The starting design is a 73-residue minibinder that sets a β-sheet against a transcriptional regulator from Cyanobacteriota. All structures and outcomes here are computed predictions, plausible but untested by experiment.

Target sequence: MKLTTKGHYSVKALLDLSLQPKYGPVSVKAIAKRQDIPAPYLEKLLIEMRRAGLVKSIRGSIGGYQLAREPAKISIGQILEAVGEKVTHLPLNSPEPTQAEDWVTLTLWQRLNQKLKEALYSITLADLYYDARSWQASLGEEANFIV

Starting binder sequence: MFDLLVMPVGNSLFLVLRVGDRARLYRWSASNLGTPETYPVPESVADELFDDDISDQEMAAILERHWREERAR

The two are predicted to dock like this:
């Protein structure tokens, strides 16, 4: 399963804000142009993320959207949840030998999806930024391995 | 620049997270529900995985091969 357009655009928008001075405020139009996102759709996503407390809107002619928290306190999981992106899917492509075995298999997959959710909630906008720009340098001594 | 995929393969659940030209593979298994294994993903492998035309079968094959190769190091 790959992210939908909704999830993709939401993370891109907040990553864009995280790169701005003081994390904003930046107009919807400016974000939309830089990230190649339809502005009306982006504003819908930003409204959802504002309701979740991830961004705040600033009124006025130089207003727009700004991160409501430090990038290190905004996780991928929070962004995806805020816009309603489902990241925990159970593939039902397994053979169905018996009803009891089906329940055991389902329980194991539910636990695996819980671990995936935990991981997404531990990965922050700060991790994404540093991974793109500086993580290579900080991990040079431990070449070939990531924490 | 940002991409994410989740793919179940056999008894594994894979997550690939791509930021810019860098990607990471996370793997959980049904037999190990603890901290996921993590591995780097080369840009060429990430490009294949995130190709719009890739089938689920091709994606699963690439993920399992890459994981096996990285684990063997």
């Amino acid at each position: 399963m790959k992210l939908t357009t909704k999830g993709h655009y939401s993370v891109k928008a907040l990553l864009d804000l995280s790169l701005q001075p003081k994390y904003g405020p930046v107009s919807v139009k400016a974000i939309a142009k830089r990230q190649d996102i339809p502005a009306p759709y982006l504003e819908k996503l930003l409204i959802e993320m504002r309701r979740a407390g991830l961004v705040k809107s600033i009124r006025g002619s130089i207003g727009g959207y700004q991160l409501a928290r430090e990038p290190a306190k905004i996780s991928i999981g929070q962004i995806l949840e805020a816009v309603g992106e489902k990241v925990t899917h159970l593939p039902l492509n397994s053979p169905e030998p018996t009803q009891a075995e089906d329940w055991v298999t389902l329980t194991l997959w539910q636990r695996l999806n819980q671990k995936l959710k935990e991981a997404l909630y531990s990965i922050t906008l700060a991790d994404l930024y540093y991974d793109a720009r500086s993580w290579q340098a900080s991990l040079g001594e431990e070449a070939n391995f990531i924490v | 620049m940002f991409d994410l995929l989740v793919m179940p393969v056999g008894n594994s659940l894979f997550l690939v997270l791509r930021v810019g030209d860098r990607a990471r593979l996370y793997r959980w298994s049904a037999s190990n529900l603890g901290t996921p294994e993590t591995y780097p993903v080369p840009e060429s492998v990430a490009d294949e995985l995130f190709d719009d035309d890739i089938s689920d079968q091709e994606m699963a094959a690439i993920l399992e091969r890459h994981w096996r190769e990285e684990r063997a190091r």

The binder's first strand pairs with the target's N-terminus, L4 and V6 forming backbone hydrogen bonds with target L3 and M1. On the second strand, binder L13, L15, L17 and V19 cover a nonpolar helical surface that includes target L116, L120, I123 and L128. Binder R24 forms a salt bridge with target D131. Each mutant is made from the running best, initially this design, and its changes are kept only if predicted binding improves.

## Mutant 1: L4Q+A30W

L4Q+A30W makes predicted binding much weaker. The first-strand leucine lies against target L3, while the loop alanine grazes target L108 and L112. The mutant cannot be placed reliably. A polar amide among leucines or an oversized loop residue could each be responsible.

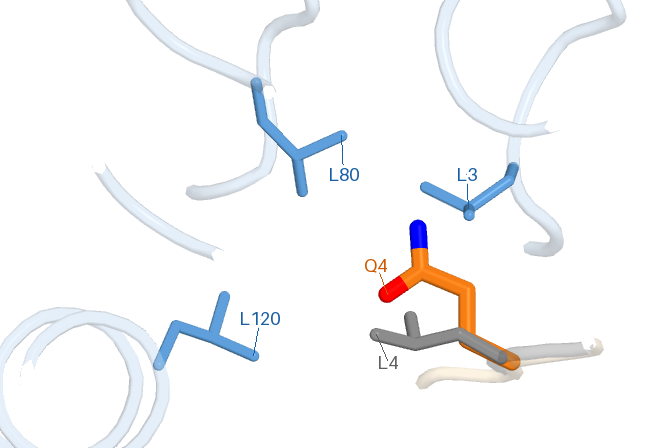
L4Q laid onto the earlier pose, with the old side chain gray, the new one orange, and target L3, L80 and L120 blue. Throughout, dashed lines are the polar contacts of just the one model drawn; the discussion ignores those that don't recur across predictions.

## Mutant 2: V6L+A30V+S31A

The changes are V6L+A30V+S31A, and the modelled hold is tighter. The pose shifts, and binder L6 keeps the backbone bond to target M1 while reaching L120 as well as L116. Binder L4 also reaches target L120, but loses its backbone bond. Loop residues V30 and A31 only brush target K115. Leucine plausibly fills the nonpolar surface better, though three changes arrive together. This becomes the running best.

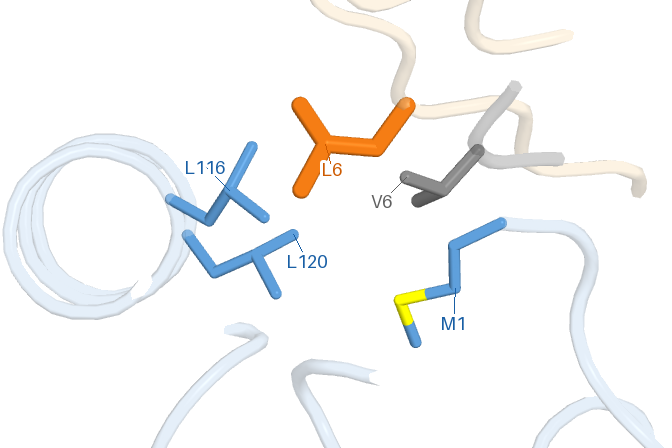
V6L beside target M1, L116 and L120.

## Mutant 3: L13N

Against the running best, L13N loses heavily on predicted binding. The second-strand leucine rests on target L116, and with asparagine no dependable pose emerges. A short amide probably pays for shedding water without replacing the hydrophobic contact.

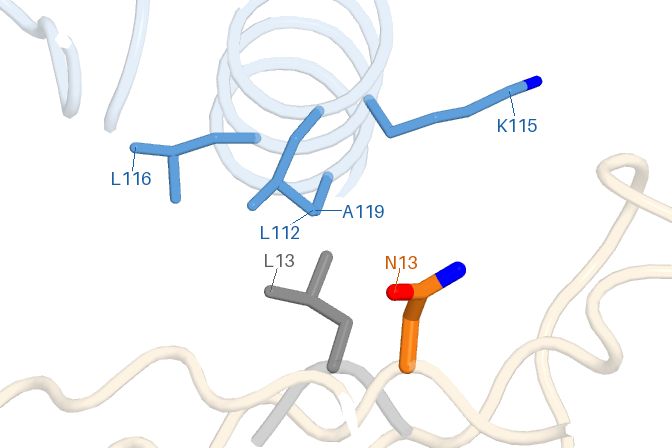
L13N near target L112, K115, L116 and A119.

## Mutant 4: L6V+L13P

For L6V+L13P, the model expects binding to fall. Valine keeps target L116 but no longer reaches L120, and binder Y26 and W28 leave target I123. Proline contacts target K115 and L116, yet lacks a backbone NH and generally suits strands poorly. Either change may contribute.

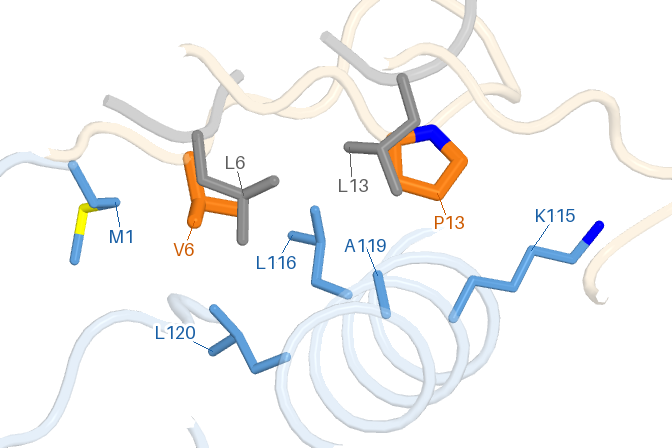
L6V+L13P with target M1, K115, L116 and L120.

## Mutant 5: F2M+L6R

F2M+L6R makes computed binding far weaker, leaving the binder's placement uncertain. Beforehand, the F2 ring on the first strand touches target L3, V11, K12, L128 and V147. Flexible methionine may fill that site less well, and arginine brings charge toward target L116 and L120.

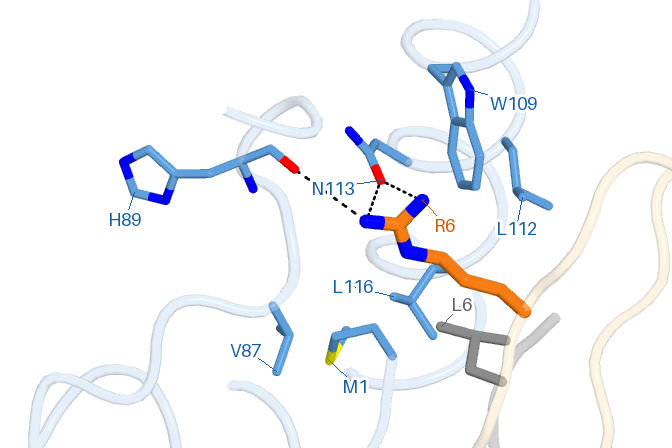
L6R among target M1, V87, L112 and L116.

## Mutant 6: L6Q

The change is L6Q, and the predicted hold is looser. Glutamine retains target M1 and L116 but loses L120. The binder shifts and recovers several starting contacts, including the backbone bond from its L4 to target L3. This isolated change suggests that nonpolar packing at position 6 is worth more than that bond.

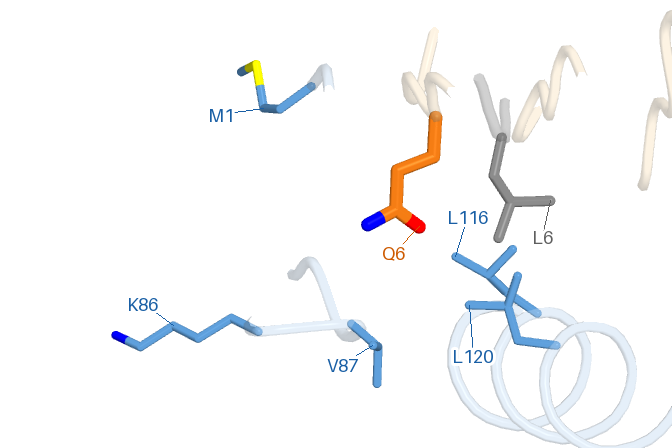
L6Q beside target M1, L116 and L120.

## Mutant 7: L13Q

L13Q is expected to lose to the running best on binding. Glutamine trades contact with target L116 for a hydrogen bond to target N113, and in the altered pose binder L4 and L6 both leave target L120. Reaching a polar partner may explain why glutamine costs less than the shorter asparagine.

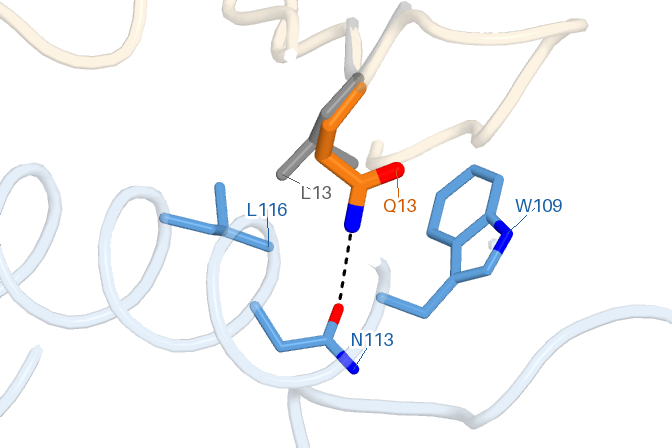
L13Q near target W109, N113 and L116, with the old binder laid onto the new pose.

## Mutant 8: M1T+L49Y

For M1T+L49Y, binding is expected to drop. The binder's first residue moves its backbone bond from target I146 to V147. In the binder's first helix, position 49 gives up its backbone bond to target K2 and now only skims it. That loss may matter, and a new hydrogen bond from binder D21 to target W135 does not rescue the mutant.

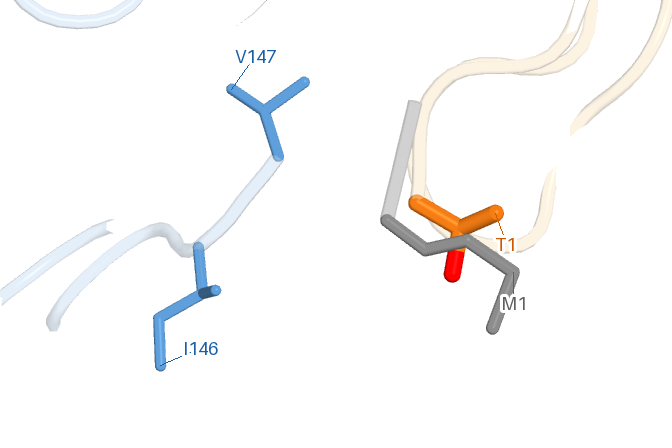
M1T beside target I146 and V147.

## Mutant 9: L6R+R24E+P40S

L6R+R24E+P40S makes modelled binding much weaker, and no trustworthy pose results. Arginine again replaces the leucine on target L116 and L120, while glutamate would turn the third-strand salt bridge with target D131 into repulsion. Both are likelier causes than the loss of binder P40, which has no lasting target contact.

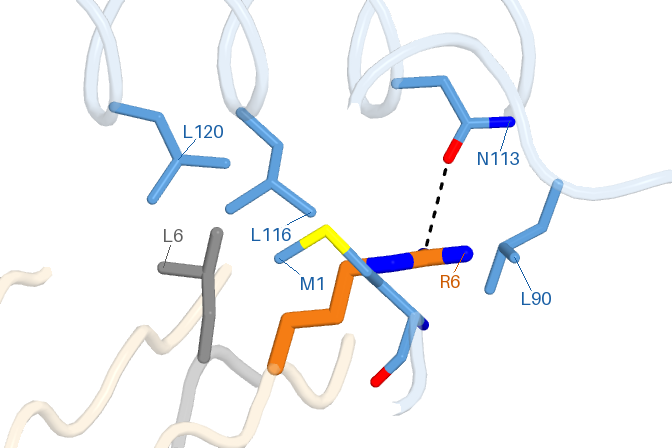
L6R near target M1, N113, L116 and L120.

## Mutant 10: L6H+R22E+W67Y

With L6H+R22E+W67Y, the computed hold is looser. Histidine touches target M1, V87 and L116 but misses L120, as valine and glutamine do. The pose moves, breaking the salt bridge from binder R24 to target D131. Binder positions 22 and 67 have no persistent target contact before or after, so any effect of theirs is probably indirect.

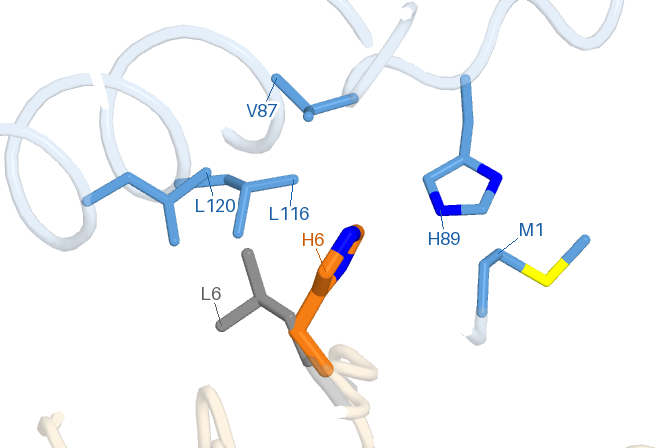
L6H among target M1, V87, L116 and L120.

## Mutant 11: W28T+V30D+P40Q

Against the running best, W28T+V30D+P40Q is predicted to lose on binding. On the third strand, threonine keeps tryptophan's partners, target A119 and I123. The loop aspartate gains a salt bridge to target K115, and binder position 40 stays out of the interface. However, the pose shifts, pulling binder F2 off target L3 and V11, which may outweigh the new charge pair.

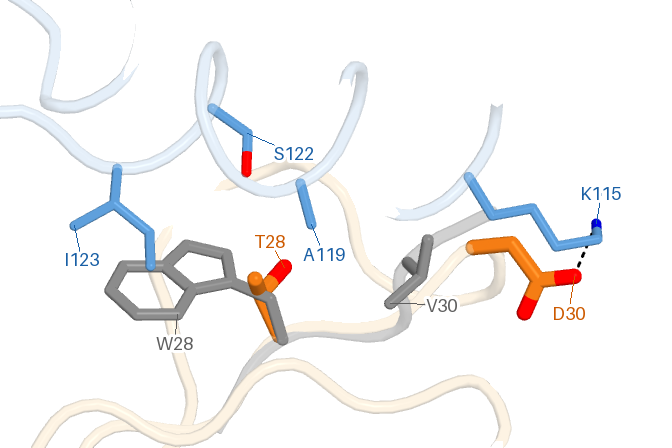
W28T+V30D near target K115, A119 and I123, with the old binder laid onto the new pose.

## Mutant 12: M59E

For M59E, the model expects binding to rise. Methionine in the binder's second helix only grazes target K2, whereas glutamate forms a salt bridge with it. Binder L5 also settles against that lysine, although D51 loses its backbone bond to it. Complementary charge is the likely benefit, and this becomes the running best.

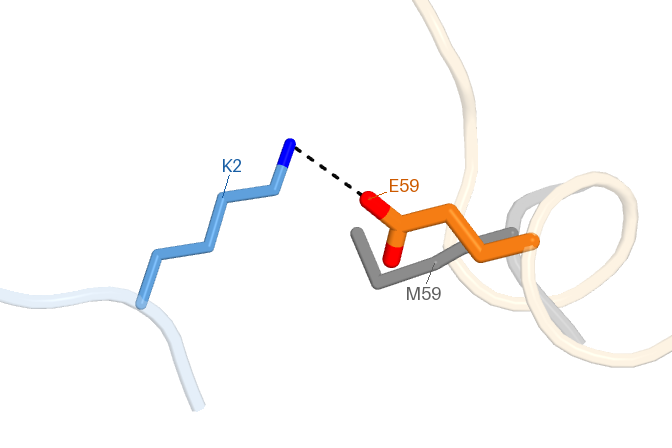
M59E beside target K2.

## Mutant 13: D21N

D21N makes predicted binding weaker. This loop residue lies against target W135 as either acid or amide, and binder P8 gains contact with target H89. The contacts do not explain the loss.

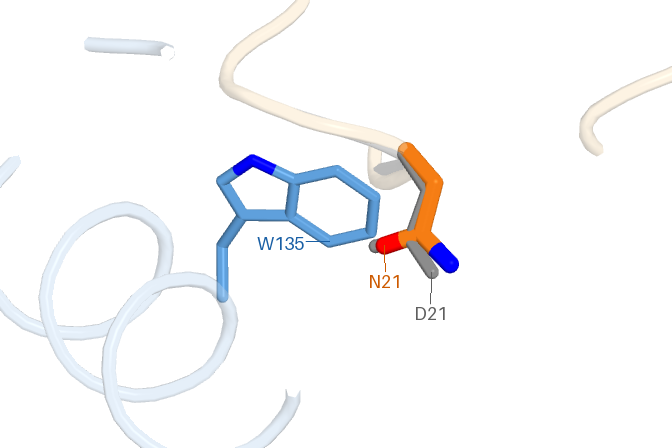
D21N beside target W135.

## Mutant 14: T38I+W67Y

The changes are T38I+W67Y, and the expected hold is tighter. Neither position, in the fourth strand and second helix respectively, steadily touches the target before or after. Binder F2 gains contact with target K12, but the cause is unclear and may lie within the binder's own fold. Both changes join the running best.

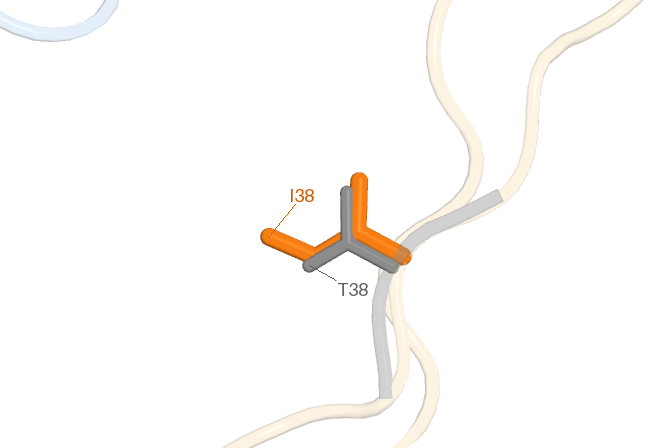
T38I, with no target residue close enough to be drawn.

## Mutant 15: L4F+F50Y

Against the running best, L4F+F50Y loses by a wide margin on modelled binding. Leucine contacts target L3 and I76, whereas phenylalanine takes over target L3, H8, V11 and K12, the site of binder F2. In the shifted pose, F2 moves to target L15, D16 and L19, suggesting that the two rings compete. In the first helix, position 50 loses its faint contact with target K2.

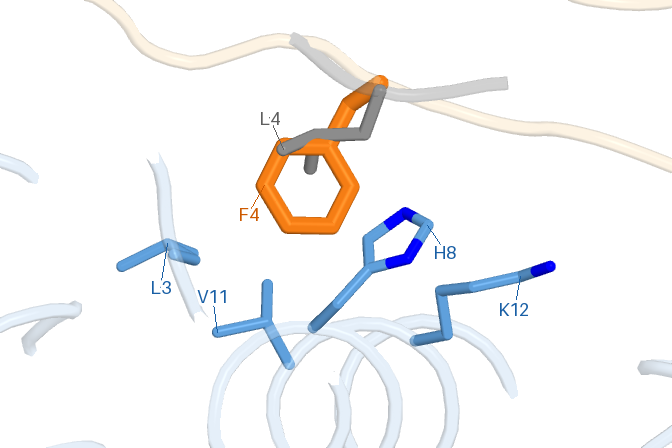
L4F near target L3, H8, V11 and K12, with the old binder laid onto the new pose.

## Mutant 16: D21Y+F50W

For D21Y+F50W, the model expects binding to fall sharply. Tyrosine stays on target W135, and tryptophan meets target K2 more fully than phenylalanine does. Elsewhere, binder F2 leaves target K12 and binder W28 leaves target I123. Added bulk may disturb the fit, but the contacts hardly account for so large a loss.

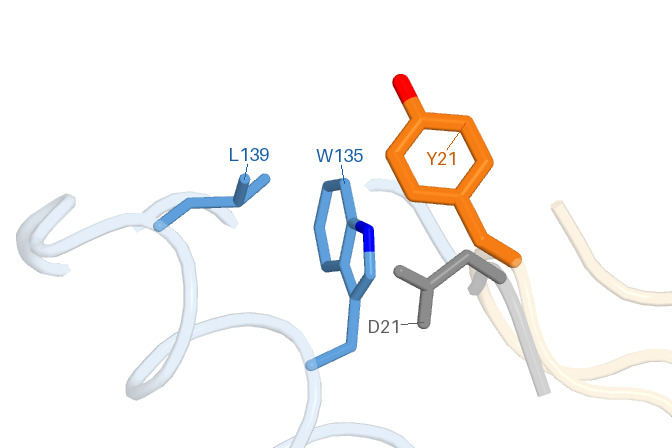
D21Y beside target W135 and L139.

## Mutant 17: L5V+R22V+R24S

L5V+R22V+R24S makes computed binding far weaker. Binder position 5 still touches target K2, and position 22 exchanges glancing contacts with target D131 and S134 for packing against W135. Serine forfeits the salt bridge to target D131, which instead takes a hydrogen bond from binder Y26. The missing charge pair is a plausible cause, though it is not tested alone.

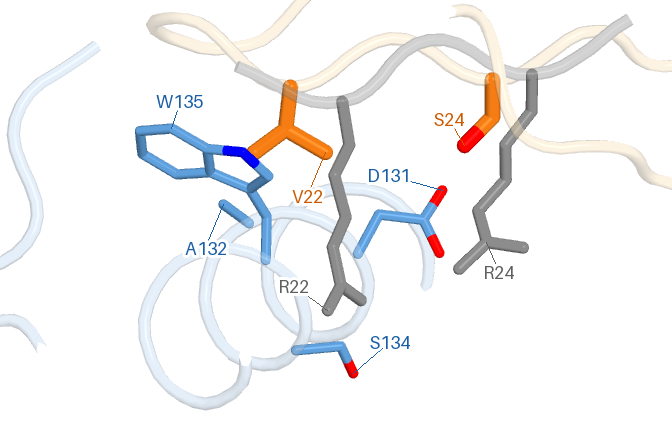
R22V+R24S near target D131, A132, S134 and W135.

## Mutant 18: P8S

The change is P8S, and the predicted hold is much looser. Proline on the first strand rests against target L112, while serine instead hydrogen-bonds to the backbone of target M1. Binder L15 and V19 lose target I123 and L128 respectively, so the new polar bonds appear to come at the expense of hydrophobic packing across the sheet.

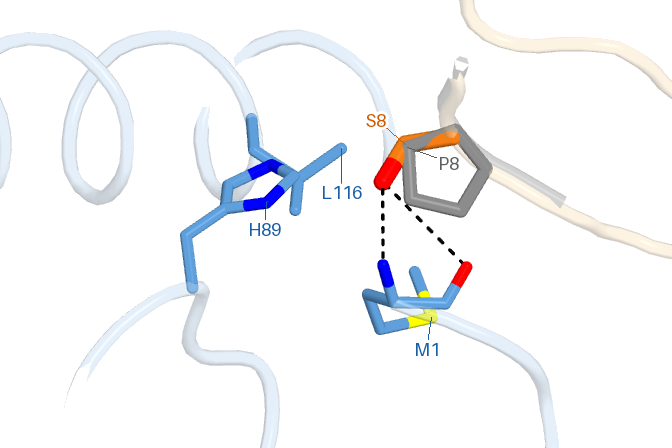
P8S near target M1, H89 and L116, with the old binder laid onto the new pose.

## The resulting design

The overall best is mutant 14, which carries V6L+A30V+S31A+T38I+M59E+W67Y. It is predicted to bind far better than the start, with a confidently modelled interface.

Final binder sequence: MFDLLLMPVGNSLFLVLRVGDRARLYRWSVANLGTPEIYPVPESVADELFDDDISDQEEAAILERHYREERAR

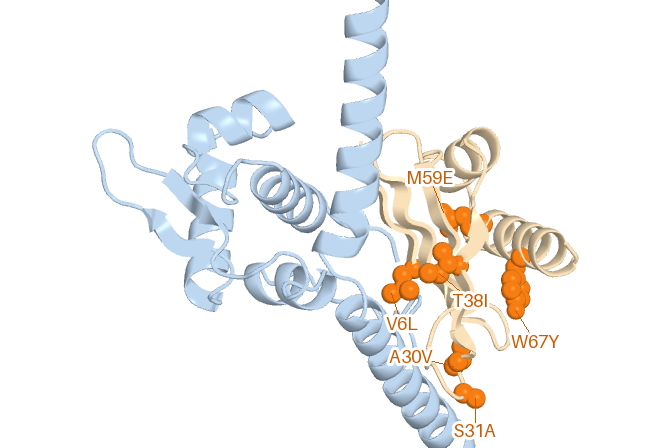
The whole final complex, with the target pale blue, the binder pale orange, and side chains that differ from the start as orange spheres.

## What the target wants

The predictions favor a strand paired with target M1 and a nonpolar sheet face over the target's helices. Leucine is preferred at binder position 6, spanning target L116 and L120, and at position 13, on L116. Proline is preferred to serine at position 8, against target L112. Binder F2 and L4 cover the region around target L3, while binder L15, L17, V19, Y26 and W28 cover target I123 and L128, though none of these is tested alone.

Around this core, the predictions favor complementary charge: binder E59 opposite target K2 and, less directly shown, binder R24 opposite target D131. Aspartate is also preferred at binder position 21. They disfavor polar or charged side chains at positions 6 and 13, and probably a second aromatic ring at position 4. In these models, a new hydrogen bond or salt bridge does not pay when hydrophobic packing is lost along with it.